Interviewer: The target is a bacterial DUF4258 domain-containing protein, and the site mixes greasy helical surface with charged side chains and exposed backbone. A binder has to cover the first while finding polar partners for the rest. Ours is a helical minibinder of 63 residues.

Target sequence: MQHNDLLTLRAQLAKAEKEARRTPKTPPPPPAAKPVKPQREADLAGIDTRDHTLARAHARLRDAILDGHYDVRPHAVGHARAEGFLEHDILHVLMSGRVKAVYPEDRRWLVCGTFEAHGFRIPLHVVVEVHERDHWMDIVTAFVPKNPHHVISRARLAVLLRWDNEQVQHRTATPGNKPGNRSKGHWRKGA

Starting binder: MSEERLLFFLYIAKNQAKAKYPGDPAKQDELYARFKAAFLEYIATGDFSDEENFRFLNEFFAQ

Backbone model:
Amino acid sequence: MQHNDLLTLRAQLAKAEKEARRTPKTPPPPPAAKPVKPQREADLAGIDTRDHTLARAHARLRDAILDGHYDVRPHAVGHARAEGFLEHDILHVLMSGRVKAVYPEDRRWLVCGTFEAHGFRIPLHVVVEVHERDHWMDIVTAFVPKNPHHVISRARLAVLLRWDNEQVQHRTATPGNKPGNRSKGHWRKGA
Amino acid sequence: MSEERLLFFLYIAKNQAKAKYPGDPAKQDELYARFKAAFLEYIATGDFSDEENFRFLNEFFAQ
């Protein structure tokens, strides 16, 4: 029993990994090297970028992800796939990247990292909404940034998240009204 | 085992816990924690030392 079960488990793990392999895509061109210019102070208003704050936030995020105290919003998955990455790329950024900014009044963190497609490393930013009382994390969106060296201002963050929320709310406000149905077959083929 | 592989399997477990116990966060957390404990033990002990945990993991992936 135990040796046969061991071989079976190893085969199932390998199969699950193979099935999660990224569908090949034409790689985006590598970004041109360009000088990093200073970010305007007005764009950082109400944002905490101090190293101690960011490190503490990342430790809390890693714990929540490992404990399963998170949800990936359906729109984050849909937008992620449209830009050539998968759900596990999002999780990889959350664990192995870094928190780039904390928005304390908005209860959100901007996490930055990369994913790999066809040998290229592509910047990936993830926005997490934080529920402090429960230490629960909602992954509300993820995107390939135009300016990976800059912190998204609070105003730009609100625009980004309003668009995602409006798409979700638009679906749930339409007659036919099952929240779980609005994205069926569109963006998620999970277990 | 790499961290990326661990995260992938934990994410599978989370999705299956949500599917098996929809609307029941306590049962979802219980199943996830059971999977995580069994899976981390396999990693720590050279993969396959506990037959009960091993059977649990096999049944988890057989469905």
């Amino acid at each position: 029993m135990q040796h046969n079960d061991l071989l079976t488990l190893r085969a199932q793990l390998a199969k699950a990994e193979k099935e999660a392999r990224r569908t090949p895509k034409t790689p985006p061109p590598p970004p041109a090297a360009k000088p990093v210019k200073p970010q305007r102070e007005a764009d950082l208003a109400g944002i905490d970028t101090r190293d101690h704050t960011l490190a503490r936030a990342h430790a809390r995020l890693r714990d929540a992800i490992l404990d399963g105290h998170y949800d990936v919003r359906p729109h984050a998955v849909g937008h992620a796939r449209a830009e050539g990455f998968l759900e596990h790329d999002i999780l990889h950024v959350l664990m192995s990247g870094r928190v780039k900014a904390v928005y304390p009044e908005d209860r959100r963190w901007l996490v930055c990292g990369t994913f790999e497609a066809h040998g290229f490393r592509i910047p990936l930013h993830v926005v997490v909404e934080v529920h402090e009382r429960d230490h629960w994390m909602d992954i509300v969106t993820a995107f390939v940034p135009k300016n990976p060296h800059h912190v998204i201002s609070r105003a730009r963050l609100a625009v980004l998240l309003r668009w995602d929320n409006e798409q979700v709310q638009h679906r749930t406000a339409t007659p036919g009204n099952k929240p779980g149905n609005r994205s069926k077959g569109h963006w998620r083929k999970g277990a | 085992m790499s961290e990326e592989r661990l995260l992938f399997f934990l994410y599978i477990a989370k999705n299956q816990a949500k599917a098996k116990y929809p609307g029941d966060p306590a049962k979802q957390d219980e199943l996830y924690a059971r999977f995580k404990a069994a899976f981390l033990e396999y990693i720590a002990t050279g993969d396959f030392s506990d037959e009960e945990n091993f059977r649990f993991l096999n049944e988890f992936f057989a469905q």

How should I read the comparisons?

Designer: All the structures and binding outcomes are computed, and none has been measured. Every substitution is in the binder. Each mutant is built on and compared with the reference, meaning the best design so far.

Interviewer: Will I12F/K14F let the binder engage the target more strongly?

Designer: No, less strongly, by prediction. Both positions are in helix 1. The binder's I12 only grazes target A16, while its K14 hydrogen-bonds to the backbone of target G68 and Y70. Phenylalanine cannot supply those bonds, which may explain the loss, but the mutant has no reliable pose and either substitution could contribute.

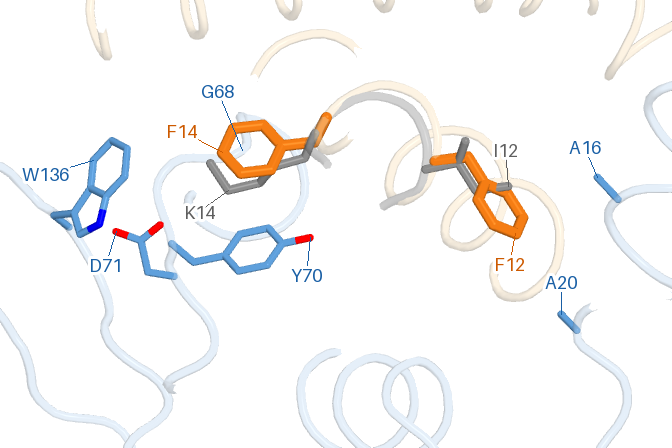
I12F/K14F laid onto the reference pose, with old side chains in gray, new ones in orange, and target residues including A16, G68 and Y70 in blue. In every panel, a dashed line is a polar contact in that particular model; the description keeps to bonds found in a majority of the models.

Interviewer: Give me a call on K14R/L57F: keep, cut, or indifferent?

Designer: Cut; predicted binding worsens. Arginine retains the charge of binder K14, but its broad, flat tip may fit the target backbone less well. In helix 3, phenylalanine adds bulk where L57 rests against target L9. Without a trustworthy pose, I cannot say what either new side chain does.

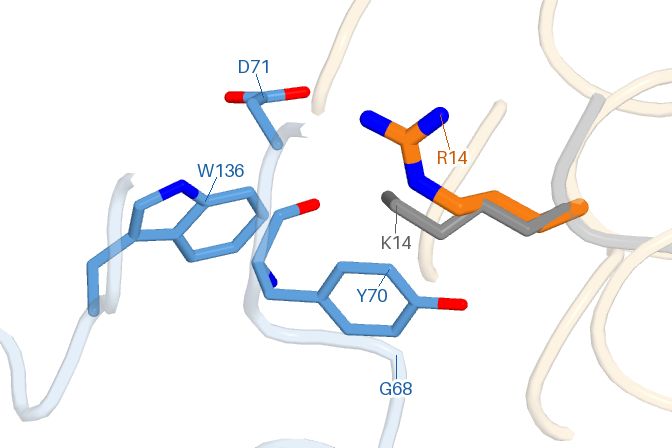
K14R laid onto the reference pose, near target G68, Y70, D71 and W136.

Interviewer: Is F9L favourable or unfavourable for binding?

Designer: Neither; it looks neutral in the model. F9, in binder helix 1, lies against target L13 and E17. Leucine reaches only E17, while binder F48 and F54 pick up contact with target M1. The ring seems dispensable, and the reference stays.

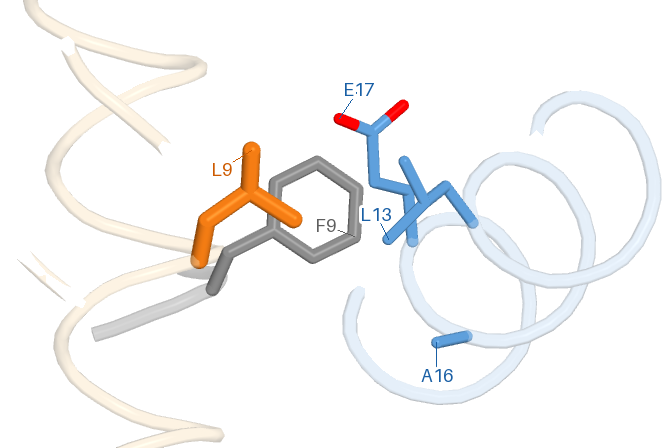
F9L beside target L13, A16 and E17.

Interviewer: Would D47Y help or hurt the interaction with the target?

Designer: Neither, really, as computed. D47 sits in a binder loop and forms a salt bridge with target R10. Tyrosine gives that up and finds no lasting partner. Perhaps the bridge is worth little because water competes for both charges.

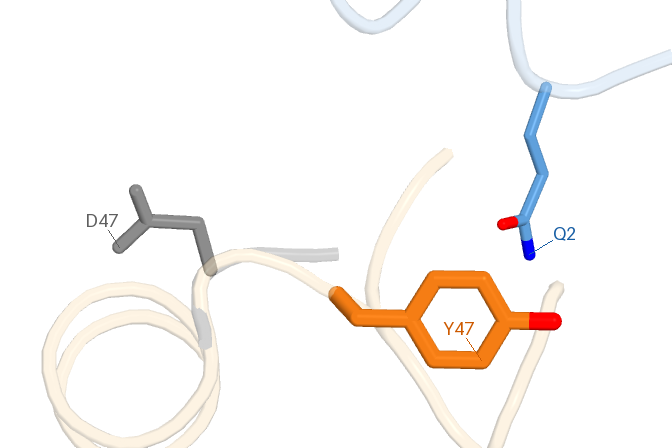
D47Y near target Q2, with the old binder laid onto the new pose.

Interviewer: Will F9W/E51I make the binder hold on more strongly?

Designer: No, it is expected to hold about as strongly. Tryptophan loses F9's contacts with target L13 and E17, and isoleucine, in helix 3, loses E51's faint touch on target M1. The pose shifts too. Binder E4 meets target H92 and binder L7 meets target I65 and L91, while binder R5, F39 and F48 part from target E17, L13 and L9, respectively. Those gains and losses may cancel.

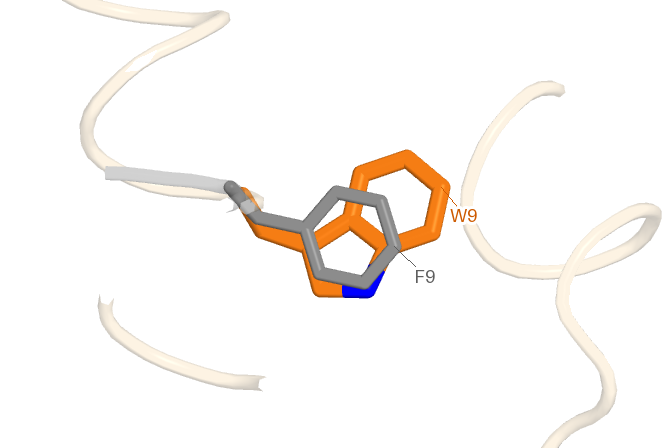
F9W with the old binder laid onto the new pose and no target residue close enough to draw.

Interviewer: What about N15W/K36H: keep, cut, or indifferent?

Designer: Cut; modelled binding worsens. N15, in binder helix 1, has no consistent target contact, whereas K36, in helix 2, forms a salt bridge with target D67. Histidine is shorter and mostly uncharged, and the large tryptophan might crowd the interface. Either could matter, but the mutant's placement is uncertain and the substitutions come together.

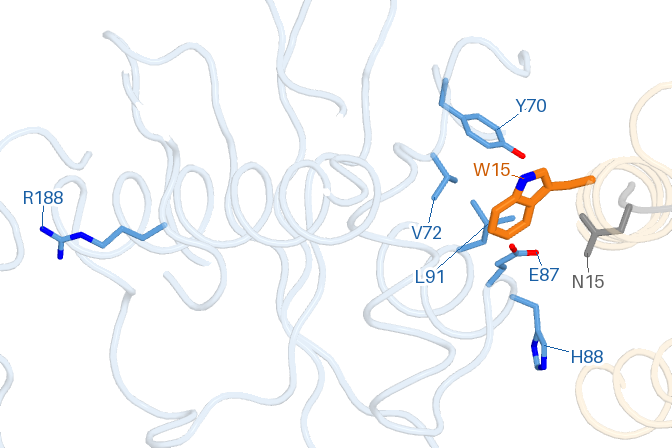
N15W among target residues including Y70, V72, E87 and L91.

Interviewer: State whether E3S is favourable or unfavourable.

Designer: Neither; the prediction is neutral. Near the start of binder helix 1, E3 pairs with target R62 and hydrogen-bonds to target S96. The shorter serine maintains neither link, so they appear to add little. The starting design is still the reference.

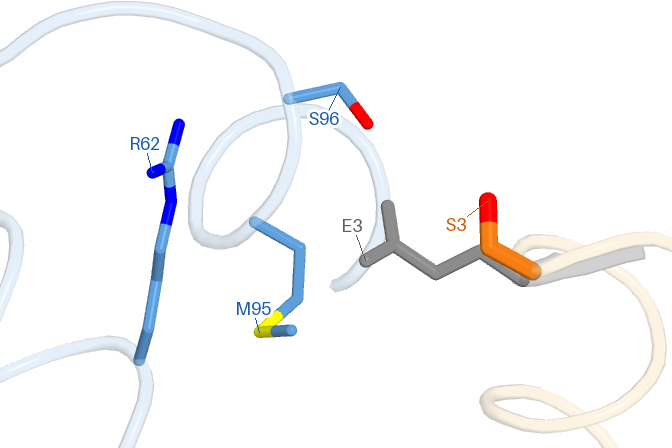
E3S near target R62, M95 and S96.

Interviewer: Would P25R help or hurt?

Designer: Help, and by a large predicted margin. P25, in binder helix 2, makes no sustained contact with the target. Arginine reaches out to form salt bridges with target D71 and D134 and lies against target W136. A long cation plausibly suits this patch, complementing the acids while resting on an aromatic ring. This mutant becomes the reference.

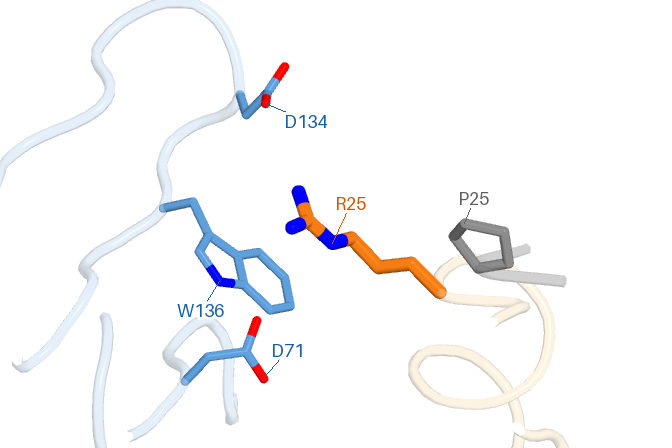
P25R with target D71, D134 and W136.

Interviewer: Will K14A let the binder engage more strongly?

Designer: No, far less strongly, the model says. Alanine removes the side chain that lies along target G68 and Y70 and hydrogen-bonds to their backbone, and no dependable pose remains. This time the substitution stands alone. Given that the phenylalanine and arginine mutants also fall behind, I infer that lysine's particular reach and compact charged tip anchor helix 1.

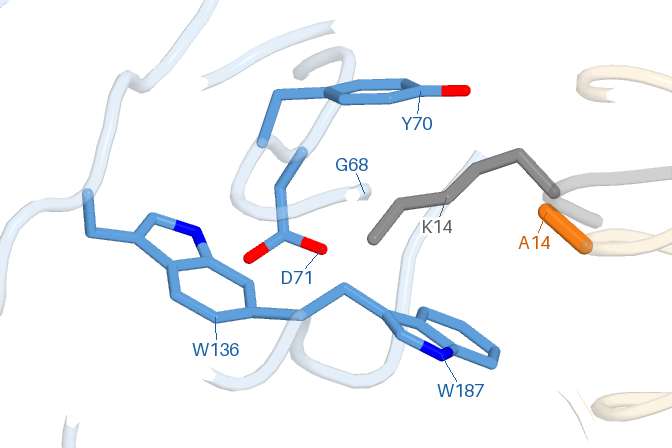
K14A near target residues including G68, Y70 and D71.

Interviewer: Your call on E4D: keep, cut, or indifferent?

Designer: Keep; predicted binding improves. In the reference, E4 in binder helix 1 has no regular target partner, but aspartate hydrogen-bonds to target H92. The charge is unchanged, so the likely advantage is geometric: a shorter, less flexible side chain holds its carboxylate where the histidine can use it. E4D joins P25R in the reference.

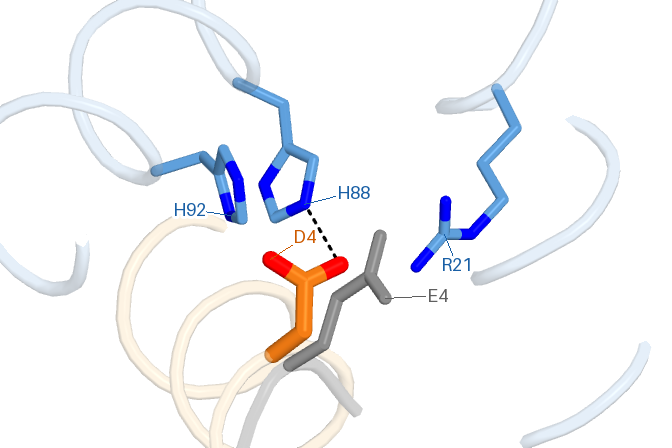
E4D near target R21, H88 and H92.

Interviewer: Is R5K favourable or unfavourable?

Designer: Neither; it computes as neutral. R5, in binder helix 1, forms a salt bridge with target E17. Lysine preserves the bridge and also leans against that glutamate. Either cation seems to serve, and the reference retains arginine.

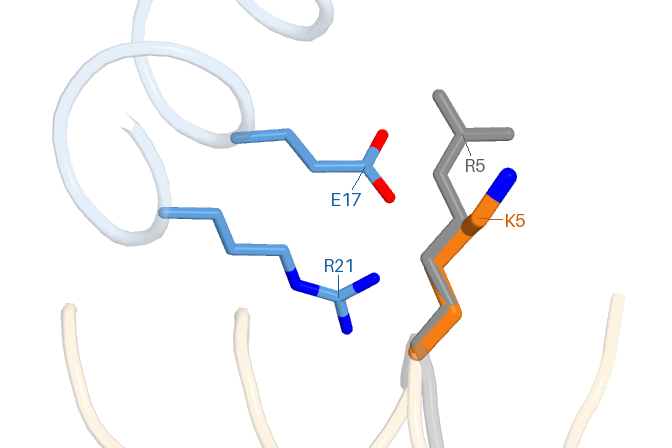
R5K beside target E17 and R21.

Interviewer: Would F8M/D29L help or hurt the interaction?

Designer: Help, according to the prediction. In binder helix 1, F8 touches target A16, E17, A20 and H88; methionine trades A16 for R21 and keeps the rest. In helix 2, D29 only skims target H69 and W136, whereas leucine settles against them. Elsewhere, binder Y32 gains a hydrogen bond to the backbone of target I65 and binder D47 meets target L6, although binder R5 comes near the like charge of target R21.

A flexible methionine may fit better, and leucine may suit those rings better than an acid does, but I cannot divide the credit. Both substitutions enter the reference.

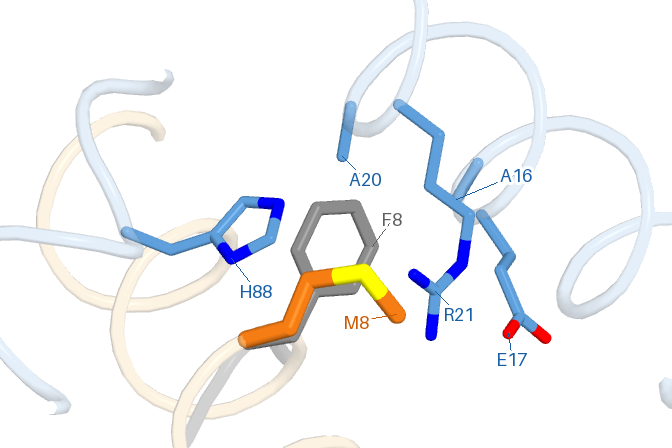
F8M among target A16, E17, A20, R21 and H88.

Interviewer: Will L7Y/F61M give stronger engagement?

Designer: No, modelled binding is about as strong. In helix 1, tyrosine keeps L7's contact with target M95 and adds target L66. In helix 3, F61 covers target L9, Q12, L13 and A16, while methionine covers just Q12 and L13. The effects could offset each other or both be small. Neither substitution is carried forward.

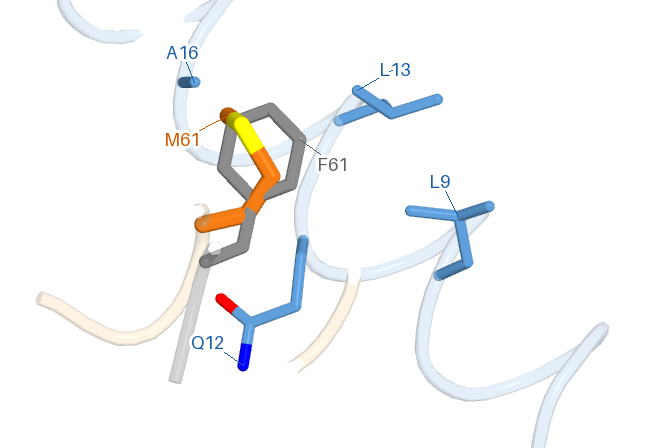
F61M facing target L9, Q12, L13 and A16.

Interviewer: Keep, cut, or indifferent on D47Q?

Designer: Indifferent; predicted binding is flat. Glutamine drops the binder loop's salt bridge to target R10 and its contact with target L6. The pose moves: binder E3 reaches target M95, binder M8 leaves target E17 and A20, and binder R5 draws away from the positive target R21. As with tyrosine here, the design seems to manage without the bridge.

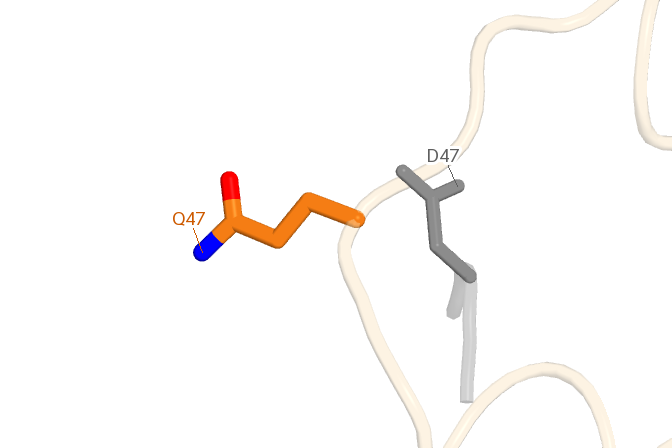
D47Q with the old binder laid onto the new pose and no target residue near enough to show.

Interviewer: State whether F61L is favourable or unfavourable.

Designer: Neither; it is expected to be neutral. Like methionine, leucine holds on to target Q12 and L13 but lets go of L9 and A16. Binder F9 gains contact with target E17 and binder N58 with target T8, while binder F54 leaves target M1 and binder R5 moves off target R21. A smaller hydrophobic side chain appears sufficient here.

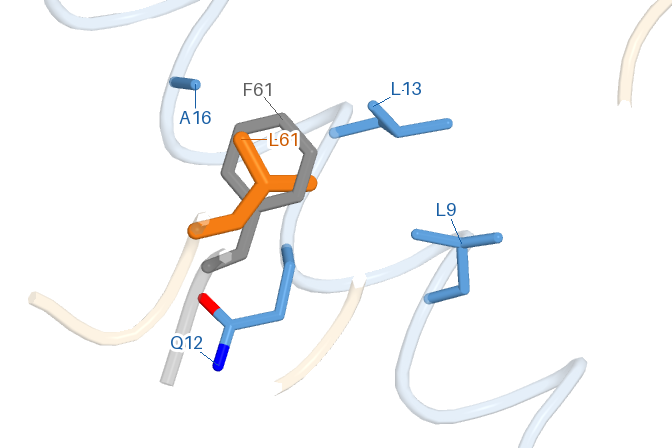
F61L facing target L9, Q12, L13 and A16.

Interviewer: Would A62E help or hurt?

Designer: Neither, really, in the model. At the end of binder helix 3, alanine and glutamate alike just brush target Q12. Binder N58 gains contact with target T8, and binder R25 loses its bridge to target D71, a change the local contacts do not explain. The reference stands.

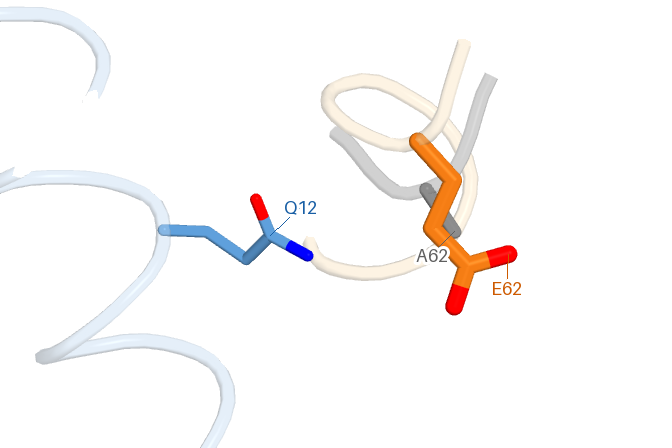
A62E beside target Q12.

Interviewer: Which design comes out best overall?

Designer: The one carrying E4D/F8M/P25R/D29L. It is predicted to bind far better than the start, and its interface is modelled with confidence.

Final binder: MSEDRLLMFLYIAKNQAKAKYPGDRAKQLELYARFKAAFLEYIATGDFSDEENFRFLNEFFAQ

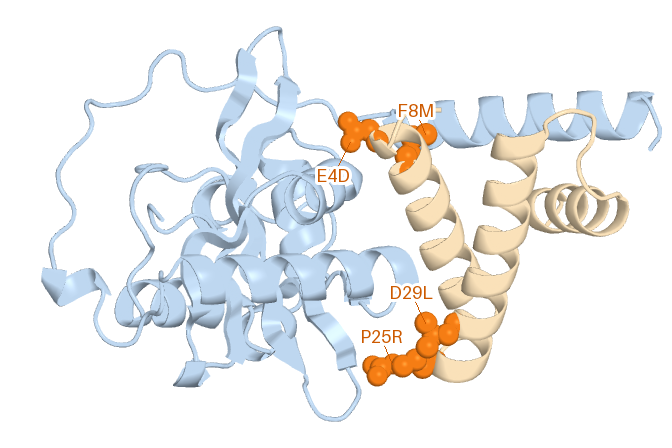
The whole final complex, with the target in pale blue, the binder in pale orange, and the side chains of E4D/F8M/P25R/D29L as orange spheres.

Interviewer: So what does this target want from a binder?

Designer: Most clearly, the predictions favour lysine at binder position 14, bonding to the backbone of target G68 and Y70, and arginine at 25, facing target D71, D134 and W136. They also favour a short acid at binder position 4 for target H92 and, as a pair, methionine at 8 against the target's helices and leucine at 29 against its H69 and W136.

Around these, binder Y11 and Y32 combine ring contacts with hydrogen bonds, and binder F39, Y42, F54 and L57 cover the target's greasy L6, L9 and L13, though no mutant tests any of those binder residues alone. There is latitude at binder positions 3, 9, 47 and 62, while 5 accepts either arginine or lysine and 61 accepts a smaller hydrophobic residue.

The predictions argue against replacing binder K14, and against combining a bulky residue at 15 with the loss of K36. They also caution against valuing all salt bridges equally, since those to target R10 and R62 can go with little computed effect on binding.